# Editing a nanobody against a DUF4242 domain protein

The target is a DUF4242 domain-containing protein from *Alsobacter soli*, and the sequence shown may be a single domain of it.

Target sequence: MRHYIIERNIPRVGSLDRDQLRAAAAKSNECLREIGFDIQWVESFVTADKLFCHYLADSPETIRRHAEMSGFPATVITEVKKRIDPTTASPAM

Starting nanobody, numbered sequentially along the chain: QVQLVESGGGLVQVGGSLRLSCVVSGSSFSKNDVGWYRQAPGKRREMVADIFPKDFPMYAGSVKGRFTISRDNAKKTSYLQMNNVKPEDTGVYYCRLFEKRIYWGQGTQVTVSS

Here is the predicted structure of the unmutated complex.
Amino acid sequence: MRHYIIERNIPRVGSLDRDQLRAAAAKSNECLREIGFDIQWVESFVTADKLFCHYLADSPETIRRHAEMSGFPATVITEVKKRIDPTTASPAM
Amino acid sequence: QVQLVESGGGLVQVGGSLRLSCVVSGSSFSKNDVGWYRQAPGKRREMVADIFPKDFPMYAGSVKGRFTISRDNAKKTSYLQMNNVKPEDTGVYYCRLFEKRIYWGQGTQVTVSS
């Protein structure tokens, strides 16, 4: 499977409270179960009007199917080629 | 047993208005998101509007500013007010409830004529 960052434009999504976010996550999880093993949700970051979601999926089409089922838009789907963090600066340890 | 019953569909002229209703039974209703989806012939079912607990609405871009979703928790009813309708709004409109799983109504036909 490949890694994707999905941008979701949802006006005022940053104002959702804990109960609303729980309901959104539960709906997303049910849609993931219906699709099966070709998609996995890793985490999401909630900003004022946009989500940035990290997914594993076989293709962008599987991500679009999840978006259709859940009602959460997949506004931009970007394939992640590489990941870096502060330890990337270290030589081979 | 969760049951969803849509009503209010029919024929409407371009630029006109229509109000759809969905009565929900067998559910807490107020703690769940409820929405409206539509399907035109030969197309996939698409989200039109969704409303989360505590009345947070979401809209498809194609209907924003023209349609309004609302609900009455006492009547366990969701409403879709459709204003300034266009020919592309023609289709079968389905009520959807998420409560641990997704439940669908049987649908109500909306036909926009010129």
């Amino acid at each position: 499977m490949r890694h994707y960052i999905i941008e979701r434009n949802i006006p005022r999504v940053g104002s959702l409270d804990r109960d609303q976010l729980r309901a959104a996550a539960a709906k997303s999880n049910e849609c993931l179960r219906e699709i099966g093993f070709d998609i996995q949700w890793v985490e999401s970051f909630v900003t004022a009007d946009k989500l940035f979601c990290h997914y594993l999926a076989d293709s962008p089409e599987t991500i679009r199917r999840h978006a259709e089922m859940s009602g959460f838009p997949a506004t931009v789907i970007t394939e992640v080629k590489k990941r870096i963090d502060p330890t990337t600066a270290s030589p081979a340890m | 047993q969760v049951q969803l019953v849509e009503s209010g569909g029919g024929l409407v002229q371009v630029g006109g208005s229509l109000r759809l209703s969905c009565v929900v039974s067998g559910s807490s209703f107020s703690k769940n998101d409820v929405g409206w989806y539509r399907q035109a012939p030969g197309k996939r079912r698409e989200m039109v509007a969704d409303i989360f607990p505590k009345d947070f609405p979401m809209y498809a871009g194609s209907v924003k500013g023209r349609f309004t979703i609302s609900r009455d928790n006492a009547k366990k009813t969701s409403y879709l007010q459709m204003n300034n309708v266009k020919p592309e709004d023609t289709g079968v409109y389905y009520c959807r409830l998420f409560e641990k799983r997704i439940y669908w109504g049987q649908g109500t036909q909306v036909t926009v004529s010129s």

All structures and effects on binding described here are computer predictions, not measurements.

## Round 1: Asp50→Asn

Asp50→Asn, in the binder's CDR2, leaves predicted binding essentially unchanged. The edit removes a negative charge while preserving the side chain's size. Neither version can be placed reliably on the target, so the comparison says little about what this position needs. The starting design remains the parent sequence, the best design so far and the basis for the next edit.

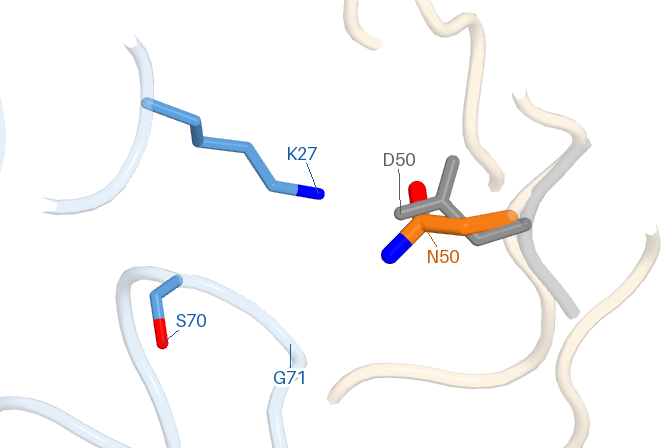
Asp50→Asn near target Lys27, Ser70 and Gly71, with the old side chain in gray, the new one in orange and target residues in blue. Here and below, any dashes link polar atoms that lie close in one sampled model; only those that persist from model to model count as bonds in the text.

## Round 2: Phe56→Trp

The calculation disfavors Phe56→Trp, also in CDR2. Tryptophan keeps the aromatic character but adds bulk and a polar NH group. The binding arrangement is uncertain both before and after the edit, so no particular contact explains the loss. Phe56 stays.

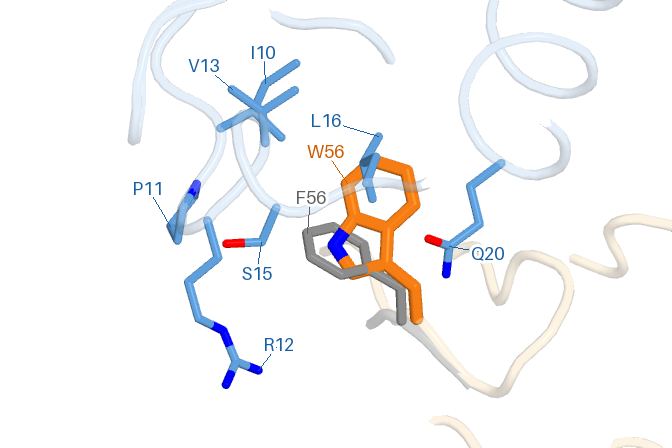
Phe56→Trp beside target residues including Ile10, Arg12 and Leu16.

## Round 3: Asp33→Ile

With Asp33→Ile in CDR1, the modelled interface improves. The nanobody now takes up a defined position, with Ile33 resting against Ala23 and Lys27 on a target helix. An alanine methyl group and the hydrocarbon stem of a lysine offer a nonpolar surface, which probably suits isoleucine better than a carboxylate that is costly to strip of water. Ile33 joins the parent sequence.

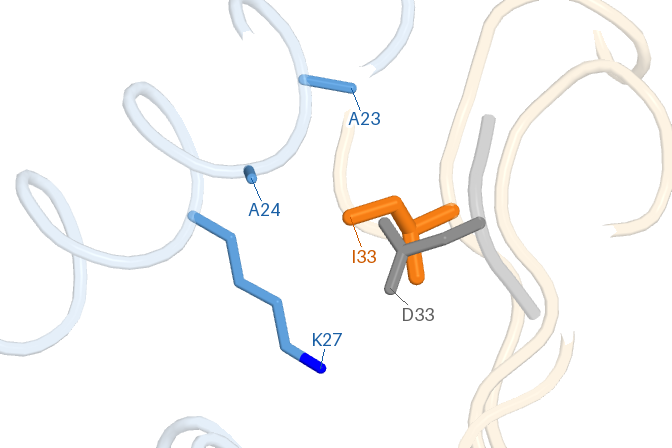
Asp33→Ile with target Ala23, Ala24 and Lys27.

## Round 4: Asp50→Trp

Asp50→Trp is predicted to diminish binding sharply. Now that the parent sequence has a defined orientation, its Asp50 can be seen forming a salt bridge with target Lys27. Tryptophan cannot supply that charge pairing and needs much more room, and the variant has no dependable binding arrangement. Both changes may contribute, and the edit is dropped.

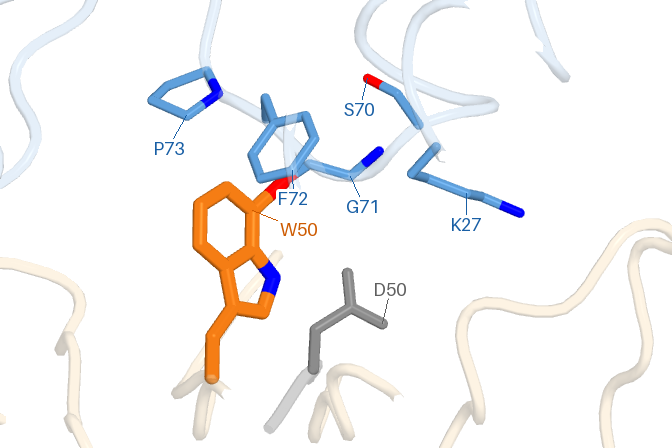
Asp50→Trp near target Lys27, Ser70, Gly71, Phe72 and Pro73.

## Round 5: Phe56→Asn

The modelled interface deteriorates greatly with Phe56→Asn. In the parent sequence, the binder's phenyl ring lies against Ile10, Arg12 and Leu16 in the target's loops. A small polar amide is probably a poor cover for two aliphatic side chains and the stem of an arginine. The variant's placement becomes uncertain, and Phe56 is retained.

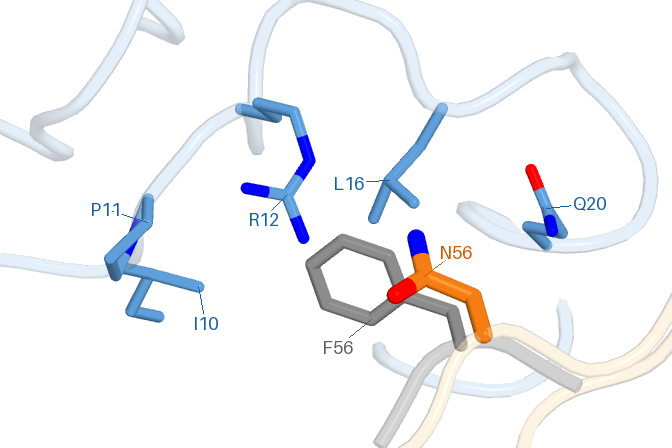
Phe56→Asn with target Ile10, Pro11, Arg12, Leu16 and Gln20.

## Round 6: Pro53→Val

Pro53→Val, in CDR2, is strongly disfavored by the calculation. The binder's proline touches target Ala23, while its backbone makes a hydrogen bond to target Gln20. Valine is similarly small and nonpolar, yet the variant finds no reliable fit. This suggests that proline's ring, which restrains the backbone, helps shape the loop for these contacts. The proline is kept.

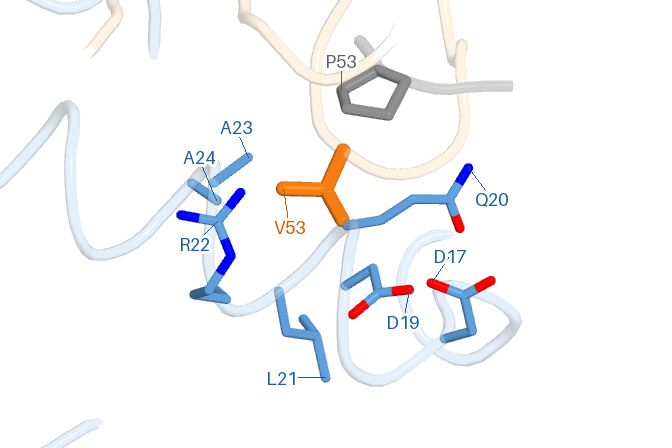
Pro53→Val overlaid on the parent complex, near target residues including Gln20, Ala23 and Ala24.

## Round 7: Pro53→Arg

A large drop in predicted binding follows Pro53→Arg. A long, flexible, charged side chain replaces the compact ring beside target Gln20 and Ala23, and the model no longer settles on an arrangement. Since residues as different as valine and arginine both fare badly, the loss of proline's geometry is the simplest shared explanation. The parent sequence is unchanged.

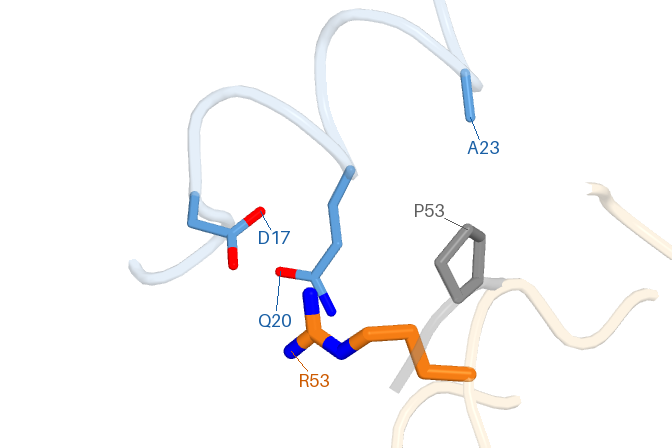
Pro53→Arg overlaid on the parent complex, with target Asp17, Gln20 and Ala23.

## Round 8: Asp50→Leu

Asp50→Leu is predicted to diminish binding, though less severely than tryptophan does. Leucine branches like aspartate and is much closer to it in size, but it cannot form the salt bridge with target Lys27. The nanobody again lacks a well-defined position, which suggests that bulk alone does not explain round 4. Asp50 stays.

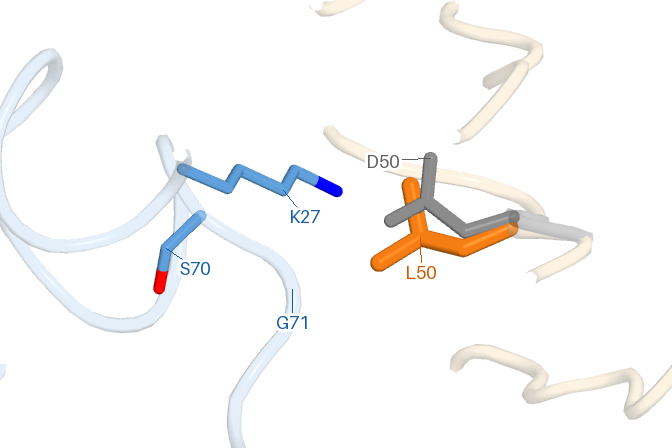
Asp50→Leu overlaid on the parent complex, near target Lys27, Ser70 and Gly71.

## Round 9: Phe56→Ile

The calculation heavily disfavors Phe56→Ile. Although isoleucine is hydrophobic, the variant cannot be placed with confidence. Its shorter, branched side chain may fail to span target Ile10, Arg12 and Leu16 as a flat ring does. Together with the asparagine and tryptophan results, this points to a preference for phenylalanine's particular size and shape, and the edit is discarded.

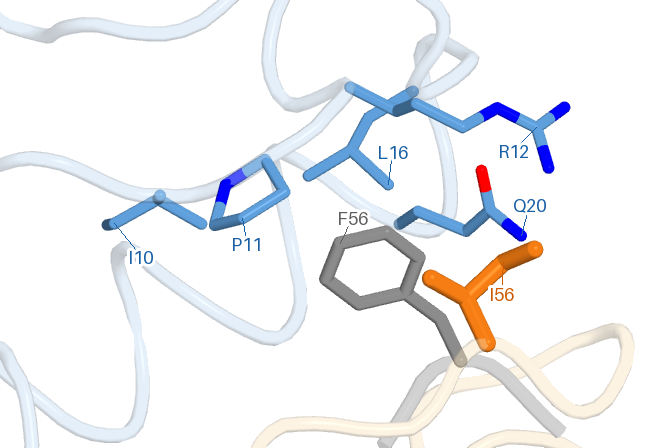
Phe56→Ile beside target Ile10, Pro11, Arg12, Leu16 and Gln20.

## Round 10: Lys100→Arg

Lys100→Arg, in CDR3, makes no appreciable difference to the modelled interface. The lysine only grazes target Glu30, and the arginine does the same. Exchanging one positive side chain for another at the fringe of the site appears to offer little, so the parent sequence keeps Lys100.

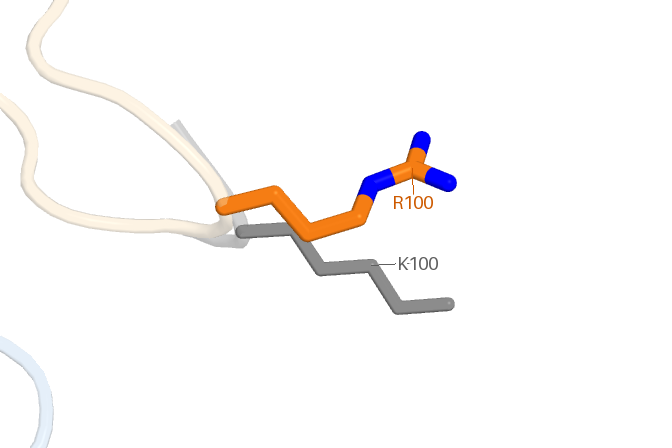
Lys100→Arg, with no target residue close enough to be drawn.

## Round 11: Phe52→Asp

Predicted binding falls steeply with Phe52→Asp in CDR2. The binder's phenylalanine sits against target Ala24 and Phe72, both nonpolar. Aspartate gives up most of that contact surface and brings a charge that neither residue can compensate, a likely reason why the complex becomes ill defined. The edit is not carried forward.

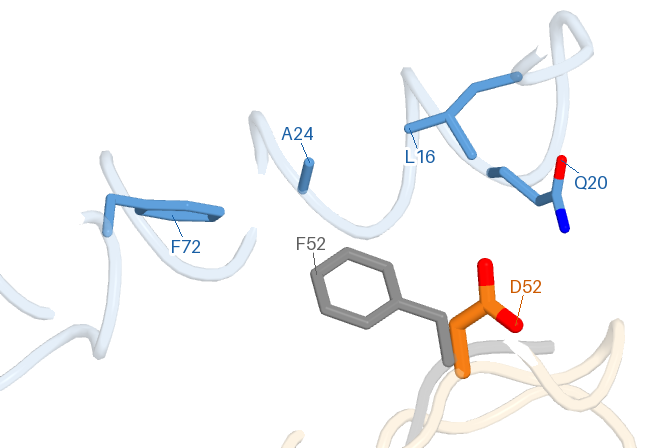
Phe52→Asp overlaid on the parent complex, with target Leu16, Gln20, Ala24 and Phe72.

## Round 12: Phe98→Glu

Phe98→Glu, in CDR3, makes the modelled interface deteriorate badly. The binder's ring lies along the target helix at Ala26, Lys27 and Glu30. Glutamate could in principle pair with Lys27, but no trustworthy arrangement emerges. Lost nonpolar contact and repulsion from Glu30 are both plausible causes, and Phe98 remains.

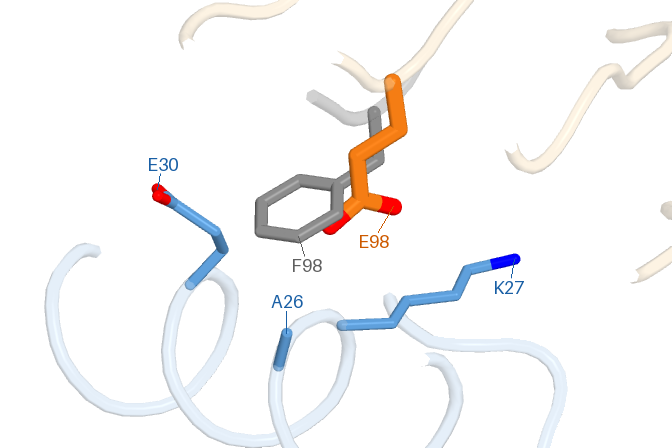
Phe98→Glu with target Ala26, Lys27 and Glu30.

## Round 13: Met58→Trp

The CDR2 edit Met58→Trp is strongly disfavored by the calculation. In the parent sequence, methionine nestles against target Ile10 and Phe72, and with tryptophan the orientation is no longer clear. Both residues are hydrophobic, so the difficulty is probably steric: a slender chain can bend into a space that a rigid double ring cannot. Met58 is retained.

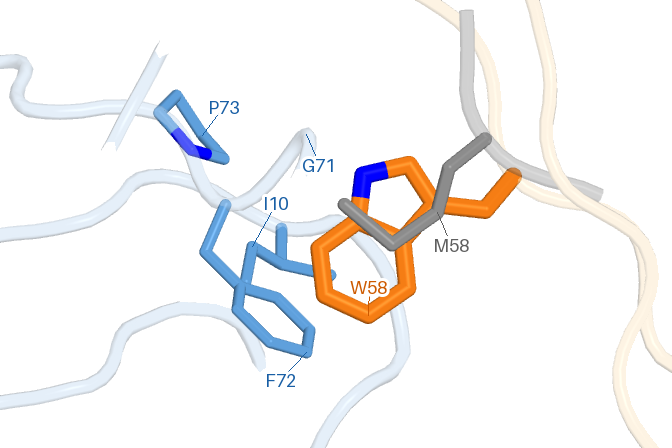
Met58→Trp near target Ile10, Gly71, Phe72 and Pro73.

## Round 14: Asp50→Lys

Asp50→Lys is predicted to diminish binding greatly. The edit replaces the salt-bridge partner of target Lys27 with a like charge, and no reliable complex results. Tryptophan, leucine and lysine all lose ground, consistent with a need for the acid, with bulk or repulsion adding to the cost. The neutral asparagine result predates a defined interface and does not test this idea. Asp50 stays.

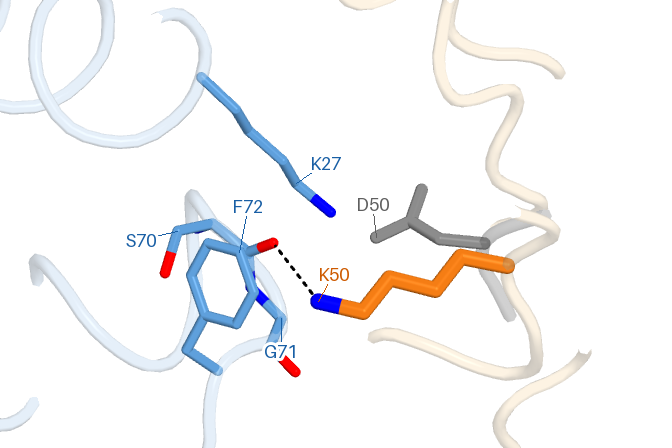
Asp50→Lys near target Lys27, Ser70, Gly71 and Phe72.

## Round 15: Phe52→Leu

The calculation favors Phe52→Leu. Where the binder's phenylalanine meets target Ala24 and Phe72, leucine instead contacts target Leu16. This exchange of partners does not by itself explain the gain, although a smaller side chain may let the loop seat more comfortably. Set beside round 11, the result suggests that the position needs nonpolar character but not an aromatic ring. Leu52 enters the parent sequence alongside Ile33.

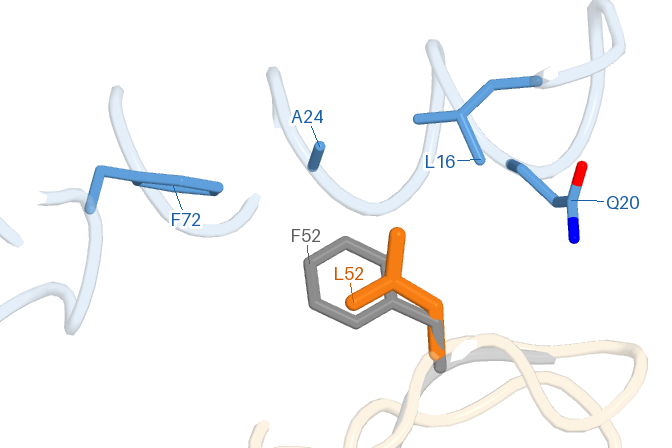
Phe52→Leu with target Leu16, Gln20, Ala24 and Phe72.

## Round 16: Ile102→Phe

Ile102→Phe, in CDR3, is predicted to boost binding substantially. Isoleucine only brushes target Glu30, Cys31 and Glu34, whereas phenylalanine lies firmly against them and also reaches Lys27. Lysine and glutamate carry their charges at the ends of hydrocarbon stems. The longer, broader side chain probably covers those stems and the cysteine across successive helical turns. Phe102 is carried forward.

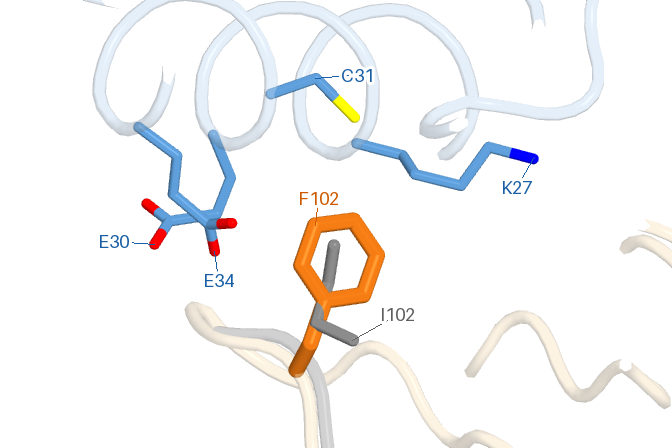
Ile102→Phe beside target Lys27, Glu30, Cys31 and Glu34.

## Round 17: Phe102→Asp

With Phe102→Asp, the modelled interface deteriorates sharply. The ring's contacts with target Lys27, Glu30, Cys31 and Glu34 disappear, and aspartate finds no lasting partner. It is probably too short to cover this surface and may be repelled by the glutamates. The nanobody shifts, bringing its framework residue Met47 against target Arg12, but that contact does not offset the loss. Phe102 is kept.

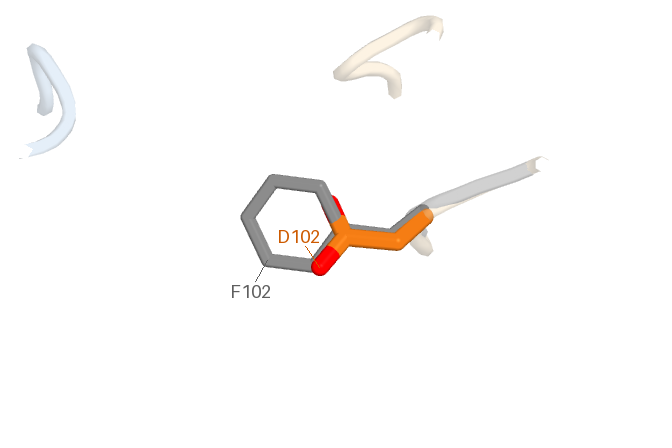
Phe102→Asp with the parent nanobody overlaid on the variant's complex and no target residue close enough to be drawn.

## The resulting design

The best design is the one from round 16, carrying Asp33→Ile + Phe52→Leu + Ile102→Phe. Its predicted binding is far better than that of the starting nanobody, though the modelled interface is only moderately certain.

Final sequence: QVQLVESGGGLVQVGGSLRLSCVVSGSSFSKNIVGWYRQAPGKRREMVADILPKDFPMYAGSVKGRFTISRDNAKKTSYLQMNNVKPEDTGVYYCRLFEKRFYWGQGTQVTVSS

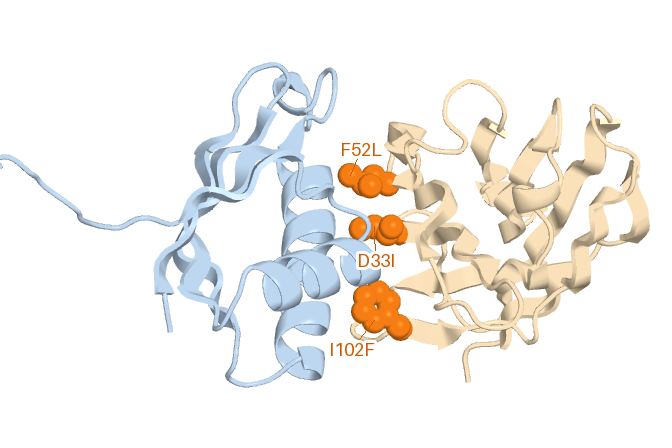
The whole final complex, with the target in pale blue, the binder in pale orange and the side chains that differ from the start as orange spheres.

## What the predictions favor against this target

Along the target helix from Ala23 to Glu34, the predictions favor nonpolar side chains despite the many charges. Binder Ile33 covers Ala23 and Lys27, while Phe98 and Phe102 extend the contact toward Glu30 and Glu34. The charge of target Lys27 is best met by a small acid, binder Asp50.

The patch formed by target Ile10, Arg12, Leu16 and Phe72 appears to select hydrophobic residues by shape: leucine at binder position 52, phenylalanine at 56 and flexible methionine at 58. Nearby, proline is favored at 53, where the binder's backbone hydrogen-bonds to target Gln20.

Other modelled contacts remain untested by any edit. Binder Arg44 and Lys54 form salt bridges with target Glu68 and Asp17, respectively, and binder Met47 rests on target Gly71. Binder Tyr37 and Arg96 hydrogen-bond to the backbone of target Met69, although Arg96 also lies close to the like charge of Lys27.

The calculations argue against acids at binder positions 33, 52, 98 and 102, against tryptophan at 50, 56 and 58, and against giving up Asp50, Pro53 or Phe56. They favor well-fitted nonpolar side chains around a preserved salt bridge to target Lys27.